# Shaping a Nanobody Against an Archaeal RNA-Binding Protein

The starting design is a 114-residue nanobody that sits along a helix of its target, an RNA-binding protein from a Candidatus Diapherotrites archaeon. The target sequence may represent just one domain of that protein.

Target: MCKVLVGKIVAIDGEFAIVDFRIAQKKAINKIANARLNDFVMVKGNLILEVLEKRQGKEMIEAQLQLARTEKKAKKKA

Starting nanobody: QVQLVETGGGLVQPGGSLRLSCTASGFISDDDLMTWYRQAPGKQRELVAVISEAAGWINYTDSVRGRFTISRDNTKNMVYLQMNSLKPEDTAVYYCNVFGSSSWGQGTQVTVSS

Predicted starting complex, target first:
Amino acid sequence: MCKVLVGKIVAIDGEFAIVDFRIAQKKAINKIANARLNDFVMVKGNLILEVLEKRQGKEMIEAQLQLARTEKKAKKKA
Amino acid sequence: QVQLVETGGGLVQPGGSLRLSCTASGFISDDDLMTWYRQAPGKQRELVAVISEAAGWINYTDSVRGRFTISRDNTKNMVYLQMNSLKPEDTAVYYCNVFGSSSWGQGTQVTVSS
């Protein structure tokens, strides 16, 4: 189960980049997308898929965070 | 501001299906992030599903993943929410919106009851 997540490039390390998802950072393969520092990107598993427009990326990561908060609150015991 | 009208709600038994529709009265760009929210009695309105046509990106809360499908038809200026395998916990007023907008429609009531 590999969701496509949205994050921001905060460091470049050869064929890899560090992606900030706000709640966590993860090293991902940058070989295909060749994203640059401060780019917003879509990530599946550990692979950076493509670069997003800045406004679009910001909105998508914020929506992603809201969805995660809803998921956390959905748990209940009767 | 774009005005959005939600339709397609109703009363359905657990395990049933409904398709919600959202009709926009103005222009919605492919760049807009379109959403469905829901608000159950006594709870805050919560984001359920999102779609970015331009990015080809769709996401859901875990509680509806695999059961709900958001889609968009730009030729008809419509957003949809296909809801399958409905549960009583899905009972809520459902709203569509552009992400970030504070302007809400009336919503459409979905009631899942045995």
């Amino acid at each position: 189960m590999c969701k496509v997540l949205v994050g921001k490039i905060v460091a470049i390390d050869g064929e890899f980049a560090i992606v900030d998802f706000r709640i966590a950072q993860k090293k991902a393969i940058n070989k295909i997308a060749n994203a640059r520092l401060n780019d917003f990107v879509m990530v599946k598993g550990n692979l950076i898929l493509e670069v997003l427009e800045k406004r679009q990326g910001k909105e998508m990561i914020e929506a992603q965070l809201q969805l995660a908060r809803t998921e956390k609150k959905a748990k209940k015991k009767a | 501001q774009v005005q959005l009208v939600e339709t397609g709600g109703g009363l359905v038994q657990p395990g049933g299906s409904l398709r919600l529709s959202c009709t926009a009265s103005g222009f919605i760009s492919d760049d807009d992030l379109m959403t469905w929210y829901r608000q159950a009695p006594g709870k805050q309105r919560e984001l359920v599903a999102v779609i970015s046509e331009a990015a080809g990106w769709i996401n859901y809360t875990d509680s509806v993943r695999g059961r709900f499908t958001i889609s968009r038809d730009n030729t008809k200026n419509m957003v949809y929410l296909q809801m399958n395998s409905l549960k009583p916990e899905d009972t809520a007023v459902y709203y569509c919106n552009v992400f970030g907008s504070s302007s809400w429609g009336q919503g459409t009531q979905v009631t899942v009851s045995s």

All structures and outcomes here come from computational predictions of the interface, not from measurements. Residues are numbered sequentially along each chain, without an antibody numbering scheme.

The target helix presents residues from Q56 to E71. The binder's L33, in CDR1, rests on target M60, while F99, in CDR3, lies against target E59, E62, A63 and Q66. In CDR2, S52 hydrogen-bonds to target Q56, N59 meets target L67, and W57 reaches between the helix and target V4, V6 and M42. Framework residues cover the helix around T70 and E71.

Each mutant combines several swaps and is compared with the baseline, the best design so far. Swaps always refer to binder residues.

## 1. D31N, W57V, F99E

Binder D31 has no steady partner, and F99 lies on the helix. Binder W57 hydrogen-bonds to the backbone of target V4 and nestles among V4, V6, M42, M60 and Q64.

The mutant comes out far behind in the prediction, with no reliable placement on the target. Valine probably leaves much of the tryptophan's space empty, while the new glutamate would face the target's acidic E59 and E62.

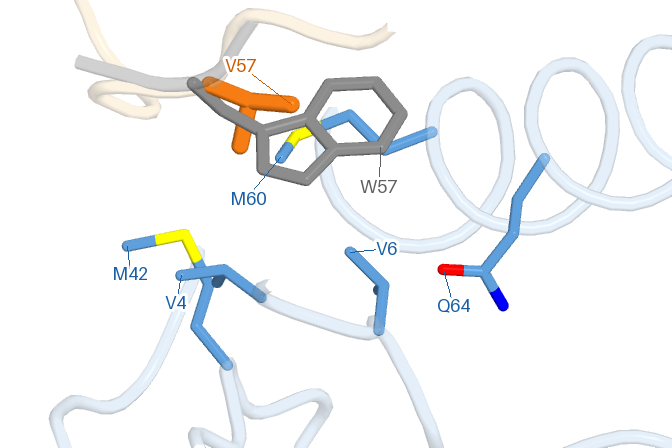
W57V is overlaid on the baseline pose near target V4, V6, M42 and M60, with the old side chain gray, the new one orange and target residues blue. Throughout, dashed lines are the polar contacts of just the one model drawn; the text follows the consensus of the predictions, so the two can differ.

## 2. D30S, L33F, S52K

Binder D30 makes no lasting contact, L33 touches target M60, and S52 hydrogen-bonds to target Q56.

Predicted affinity is much lower, and the model cannot settle on a pose. Enlarging two side chains at once may crowd this part of the helix.

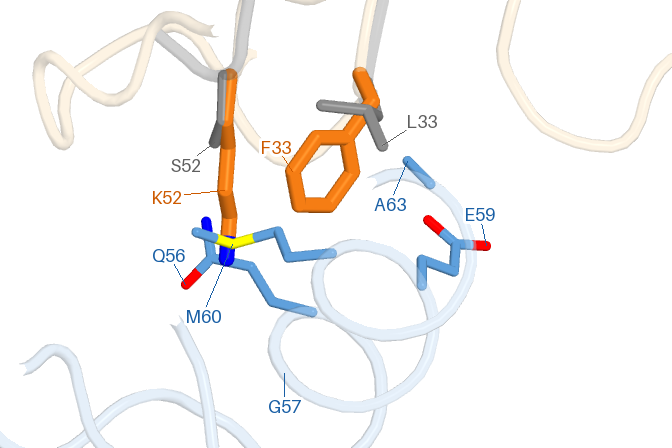
L33F and S52K are overlaid on the baseline pose beside target Q56, E59, M60 and A63.

## 3. L33I, S52Y, I58E, F99L

Binder L33 and S52 meet target M60 and Q56, respectively. Binder F99 covers the helix around target A63, while I58 has no regular partner.

This mutant is less likely to bind, by the model. Its placement is uncertain, so contacts cannot explain the decline, though a bulky tyrosine in place of serine is one suspect.

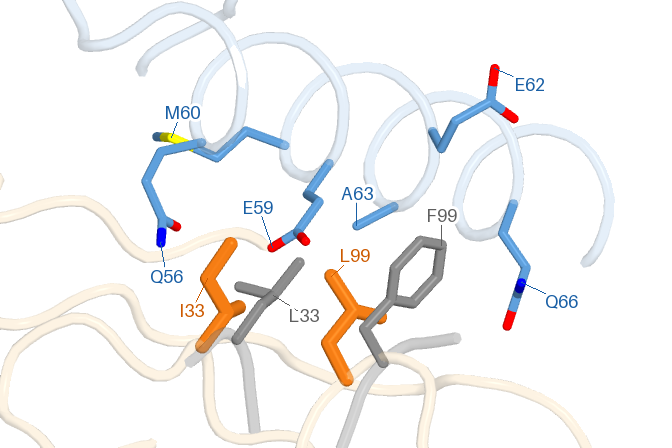
F99L and L33I appear with target E59, M60, E62, A63 and Q66.

## 4. D31N, L33D, N59P

Binder L33 and N59 rest on the target's hydrophobic M60 and L67, and D31 is unengaged.

The combination is predicted to be very harmful, and no dependable pose emerges. Aspartate is costly to bury against methionine, and proline, which lacks a backbone NH, may disturb the strand leaving CDR2.

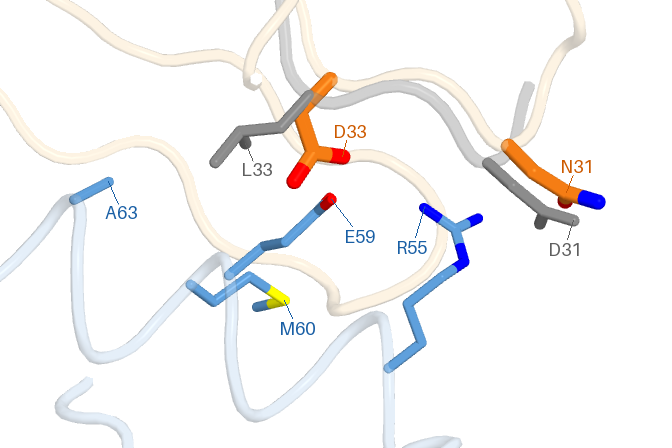
L33D and D31N are superimposed on the baseline pose near target R55, E59, M60 and A63.

## 5. L33D, S52R, W57I

Binder L33 and W57 both touch target M60, with W57 also reaching V4, V6 and M42. Binder S52 bonds to target Q56.

Predicted affinity falls sharply, and the binding geometry is unresolved. A charge at position 33 and a smaller residue at 57 plausibly strip hydrophobic cover from target M60.

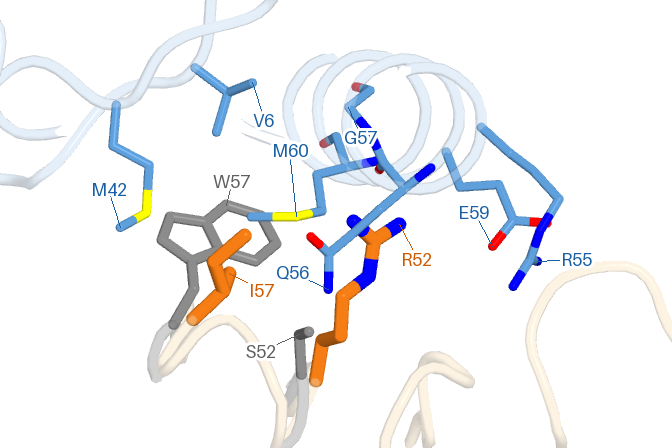
W57I and S52R are overlaid on the baseline pose among target V6, M42, Q56 and M60.

## 6. D31E, A55L, W57I, F99V

Binder A55 leans on target M60, W57 fills the neighboring hydrophobic patch, and F99 lies along the helix. Binder D31 has no steady contact.

By the model, the mutant is far less likely to bind, and it finds no convincing seat. Short, branched side chains probably cannot reproduce the broad surfaces of both aromatic residues.

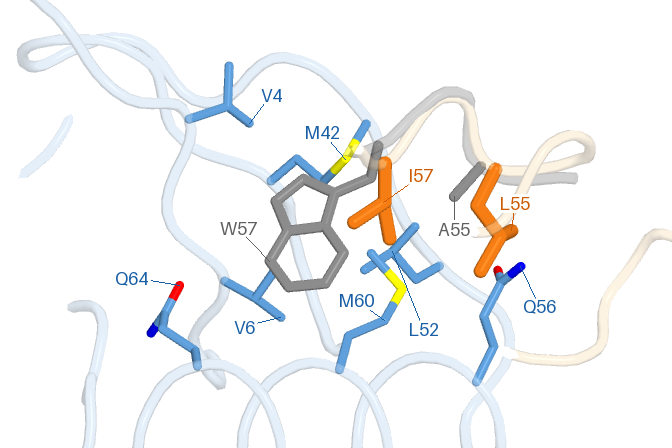
W57I and A55L are set on the baseline pose beside target V4, V6, M42, L52 and M60.

## 7. L33R, V50I, W57F, F99T

Binder L33 contacts target M60, and V50 only grazes target A63 and L67. Binder W57 bonds to the target's V4 backbone, while F99 covers the helix.

These swaps come out far behind in the prediction, without a trustworthy pose. Keeping a ring at position 57 is insufficient in this combination. Phenylalanine lacks tryptophan's hydrogen-bonding NH, although arginine beside target M60 could also be responsible.

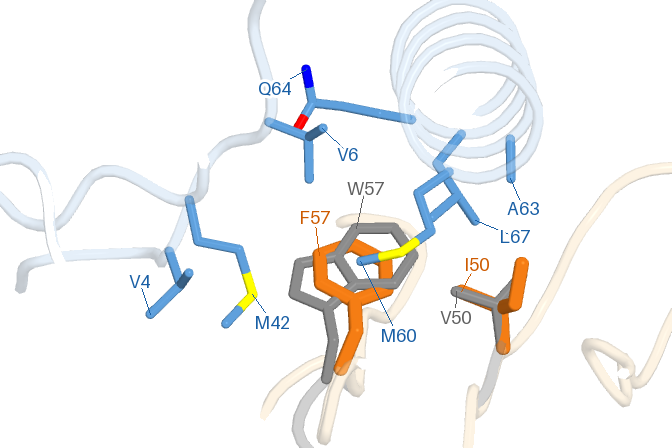
W57F and V50I are overlaid on the baseline pose near target V4, M42, M60, A63 and L67.

## 8. D31S, S52R, F99I

Binder D31 is unengaged, S52 bonds to target Q56, and F99 spans target E59, E62, A63 and Q66.

Predicted affinity is about unchanged, and the baseline stays. In a shifted pose, binder S31 makes a backbone hydrogen bond with target Q56. Binder R52 also bonds to Q56, forms a salt bridge with target E50 and rests on M60. Elsewhere, binder A55 moves from target M60 to M42, and binder N59 gains a hydrogen bond to target K3.

However, binder I99 reaches only target E59, and W57 loses its bond to the target backbone. Gains and losses appear to cancel.

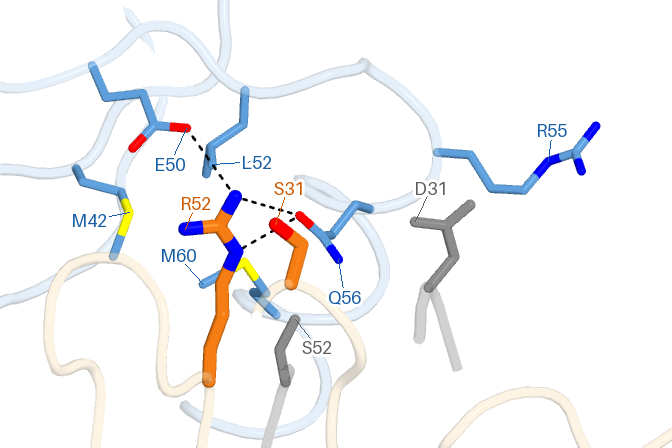
S52R and D31S are shown with target E50, Q56 and M60.

## 9. L33E, A55G, W57N, N59D

Binder L33, A55 and W57 surround target M60, while N59 touches target L67.

The set is predicted to be severely harmful, leaving no well-defined complex. Polar and acidic replacements probably suit this hydrophobic surface poorly, and glycine may loosen CDR2.

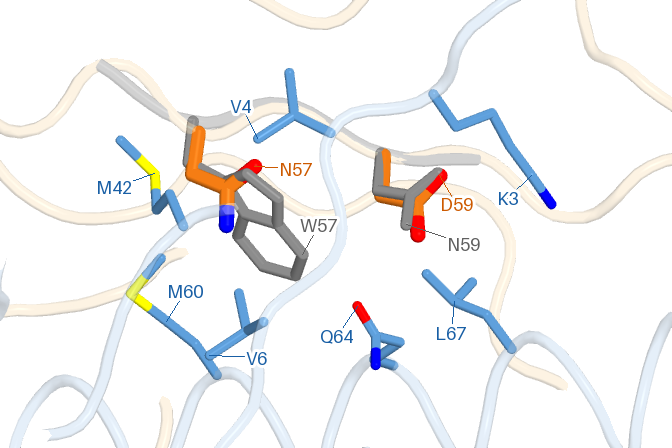
W57N and N59D are superimposed on the baseline pose near target K3, V4, M42, M60 and L67.

## 10. D31N, A54V, F99Y

Binder D31 lacks a steady partner, A54 brushes target Q56, and F99 lies across the helix.

The swaps are predicted to be harmless but bring no gain, so they are not kept. Binder N31 and V54 only skim target Q56. Binder Y99 still covers target E59, E62 and A63 and now hydrogen-bonds to Q66. That bond may merely replace one with water.

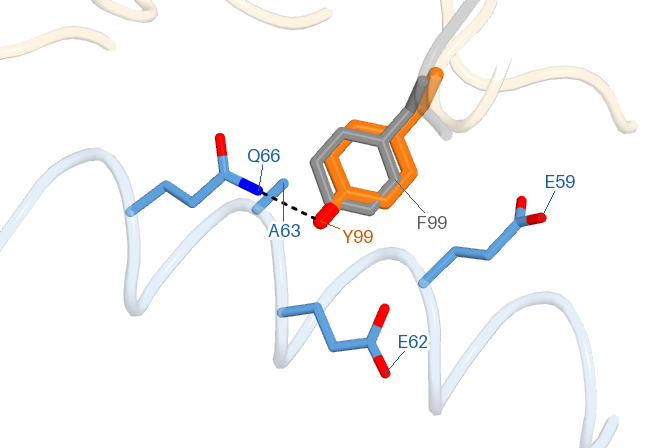
F99Y is shown against target E59, E62, A63 and Q66.

## 11. S52Y, A54P, N59V, F99L

Binder S52 bonds to target Q56, which A54 grazes. Binder N59 meets target L67, and F99 covers the area around target A63.

The mutant falls far behind in the prediction and cannot be placed reliably, even with binder W57 intact. Proline near a bulky new tyrosine may distort CDR2, but no single swap can be blamed.

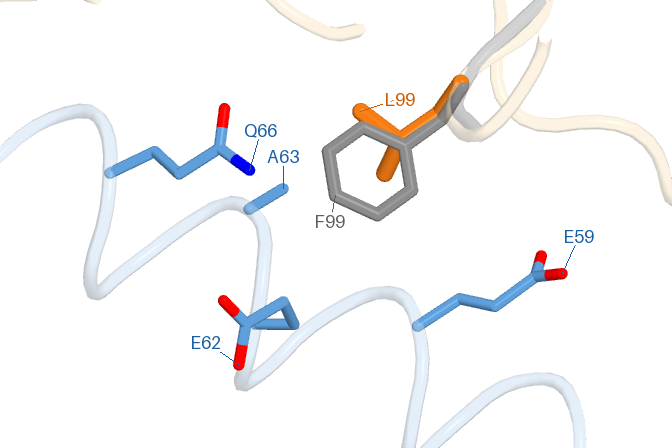
F99L is overlaid on the baseline pose beside target E59, E62, A63 and Q66.

## 12. D31N, A54V, F99G

Binder D31 and A54 offer little contact, whereas F99 touches target E59, E62, A63 and Q66.

Predicted affinity is lower, and the pose is uncertain. This mutant differs from mutant 10 only at position 99, which isolates glycine in place of tyrosine as the cause. The likely reason is the loss of a side chain to lay against the helix.

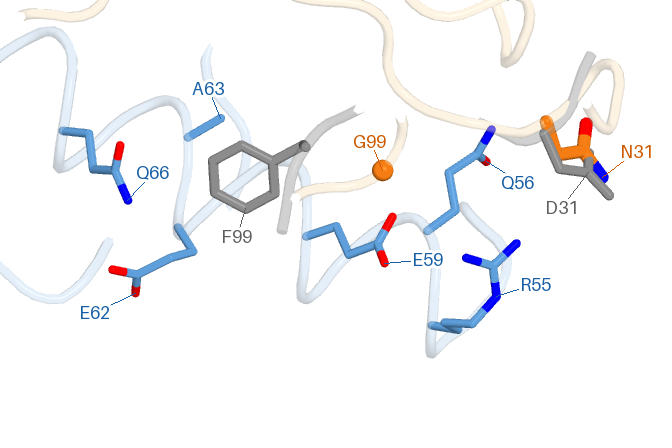
F99G and D31N are set on the baseline pose near target Q56, E59, E62, A63 and Q66.

## 13. D31N, W57E, F99L

Binder W57 occupies the patch formed by target V4, V6, M42 and M60. Binder F99 lies on the helix, and D31 is unengaged.

Binding is much less likely, by the model, and no clear pose forms. Glutamate would put a charge among nonpolar groups and could not donate the tryptophan's hydrogen bond, which may explain much of the loss.

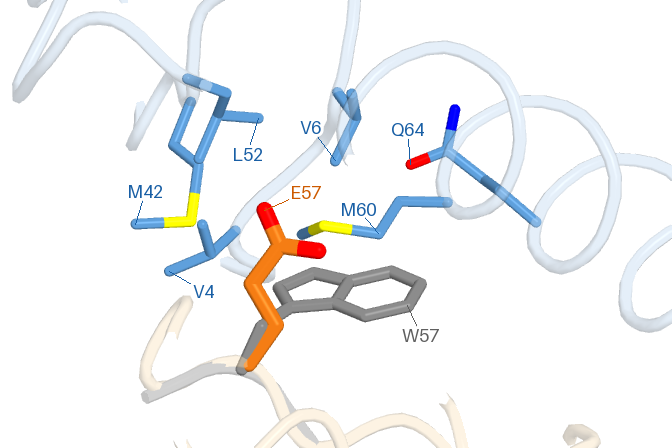
W57E is overlaid on the baseline pose among target V4, V6, M42 and M60.

## 14. L33T, V50L, W57G, N59F

Binder L33 and W57 share target M60. Binder N59 rests on target L67, which V50 touches lightly.

The prediction puts this mutant far behind, with its orientation unresolved. Removing the whole tryptophan side chain is a probable cause, and it could mask any effect of the other swaps.

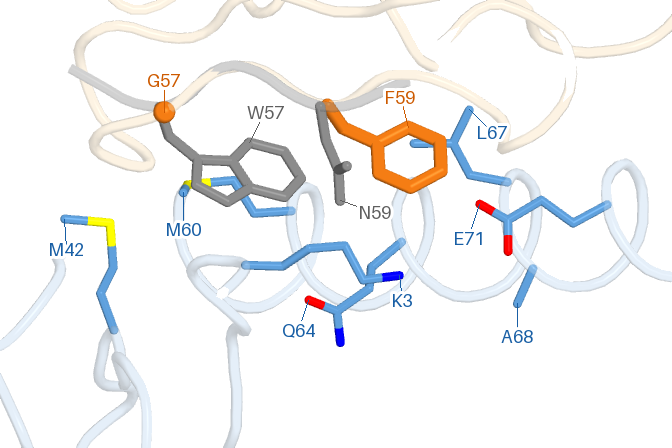
W57G and N59F are superimposed on the baseline pose near target K3, M42, M60, Q64 and L67.

## 15. D31S, L33I, S52M, A55V

The baseline is still the starting design. Its L33 and A55 touch target M60, S52 bonds to target Q56, and D31 has no steady partner.

This mutant comes out ahead in the prediction and becomes the baseline. Binder S31 now hydrogen-bonds to target Q56, while M52 lies against target Q56 and M60. Binder I33 covers target E59 and M60, and V55 reaches target M42 and M60. Binder W57 trades contact with target M42 for A63.

The swaps seem to enclose target M60 more fully while preserving a polar partner for Q56. Their separate contributions are unknown.

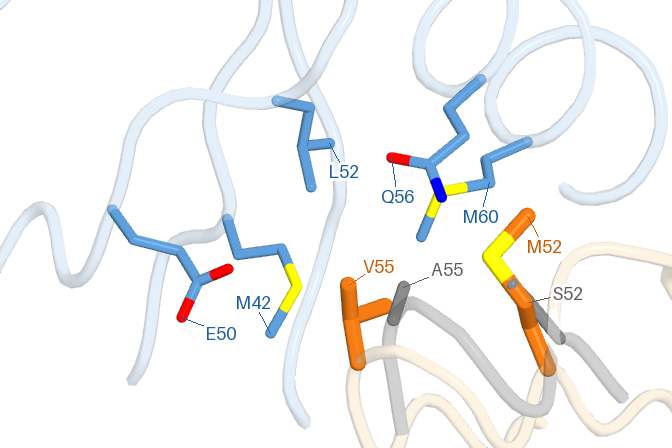
A55V and S52M appear with target M42, L52, Q56 and M60.

## 16. E53S, I58T, N59L

Binder E53 and I58 make no lasting contact, and N59 rests on target L67.

Predicted affinity is higher, so all three swaps join the baseline. Binder L59 fits against target K3, L5, Q64 and L67, although W57 gives up contact with target A63 and Q64. Binder S53 and T58 remain unengaged.

Leucine's wider packing is the most visible explanation, but it is not tested alone. Removing a negative charge at position 53 could also matter.

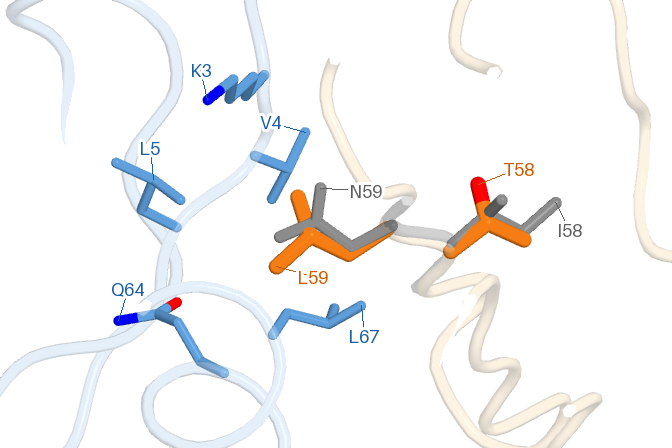
N59L and I58T are shown beside target K3, L5, Q64 and L67.

## 17. S31I, V55A, L59Q

In this baseline, binder S31 bonds to target Q56, V55 touches target M42 and L52, and L59 sits among target K3, L5, Q64 and L67.

The swaps are predicted to be strongly harmful and are dropped. Binder I31 only brushes target Q56, and A55 keeps target M42 but loses L52. Binder Q59 retains target L67 and hydrogen-bonds to the V4 backbone. That new bond apparently cannot repay the lost packing and the missing serine bond.

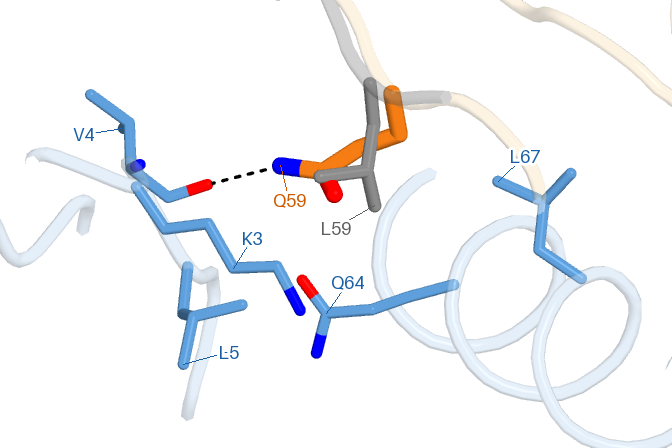
L59Q appears with target K3, V4, L5, Q64 and L67.

## 18. I33T, M52L, W57G, L59F

Binder I33, M52 and W57 gather around target M60, with W57 also bonding to the V4 backbone. Binder L59 lies between target L5 and L67.

Predicted affinity is far lower, and the baseline stands. The nanobody adopts a different pose, with its T33 on target V4, its L52 on target M60 and its F59 on target E59, M60 and A63. Binder G57 has no steady contact. Losing the tryptophan may remove the anchor that sets the original orientation.

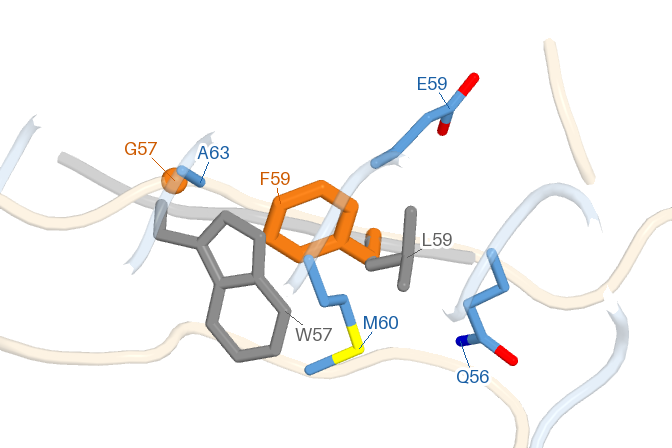
L59F and W57G are shown near target Q56, E59, M60 and A63, with the baseline binder overlaid on the mutant's pose.

## The resulting design and what the target favors

The best design overall is mutant 16, carrying D31S, L33I, S52M, E53S, A55V, I58T and N59L. It comes out far ahead of the start in the prediction, although its modelled interface is only moderately certain.

Final nanobody: QVQLVETGGGLVQPGGSLRLSCTASGFISDSDIMTWYRQAPGKQRELVAVIMSAVGWTLYTDSVRGRFTISRDNTKNMVYLQMNSLKPEDTAVYYCNVFGSSSWGQGTQVTVSS

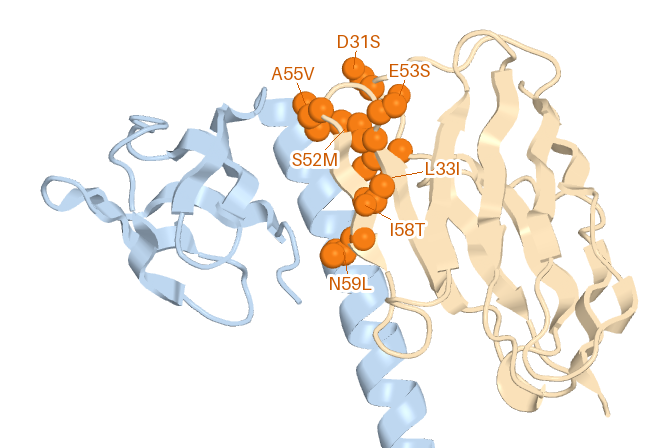
The whole final complex shows the target in pale blue and the binder in pale orange, with side chains that differ from the start as orange spheres.

The predictions favor a hydrophobic center built around binder W57, which covers target V4, V6, M42 and M60 and hydrogen-bonds to the V4 backbone. Every mutant lacking it falls far behind, though always with other swaps present. Around it, the favored combination is nonpolar and moderate in size: binder I33 and M52 on target M60, V55 on target M42 and L52, and L59 between target L5 and L67.

At the edges, the favored design uses polar groups. Binder S31, Y37 and Q44 hydrogen-bond to target Q56, Q66 and K73, respectively, and binder D62 forms a salt bridge with target K3. Binder position 99 needs a side chain that lies on the helix. Phenylalanine and tyrosine both serve, and isoleucine is tolerated in one combination with a shifted pose.

The predictions disfavor glycine at position 99. Less directly, they warn against replacing W57, putting a charge at position 33, introducing proline into CDR2, and giving up hydrophobic packing for an extra hydrogen bond.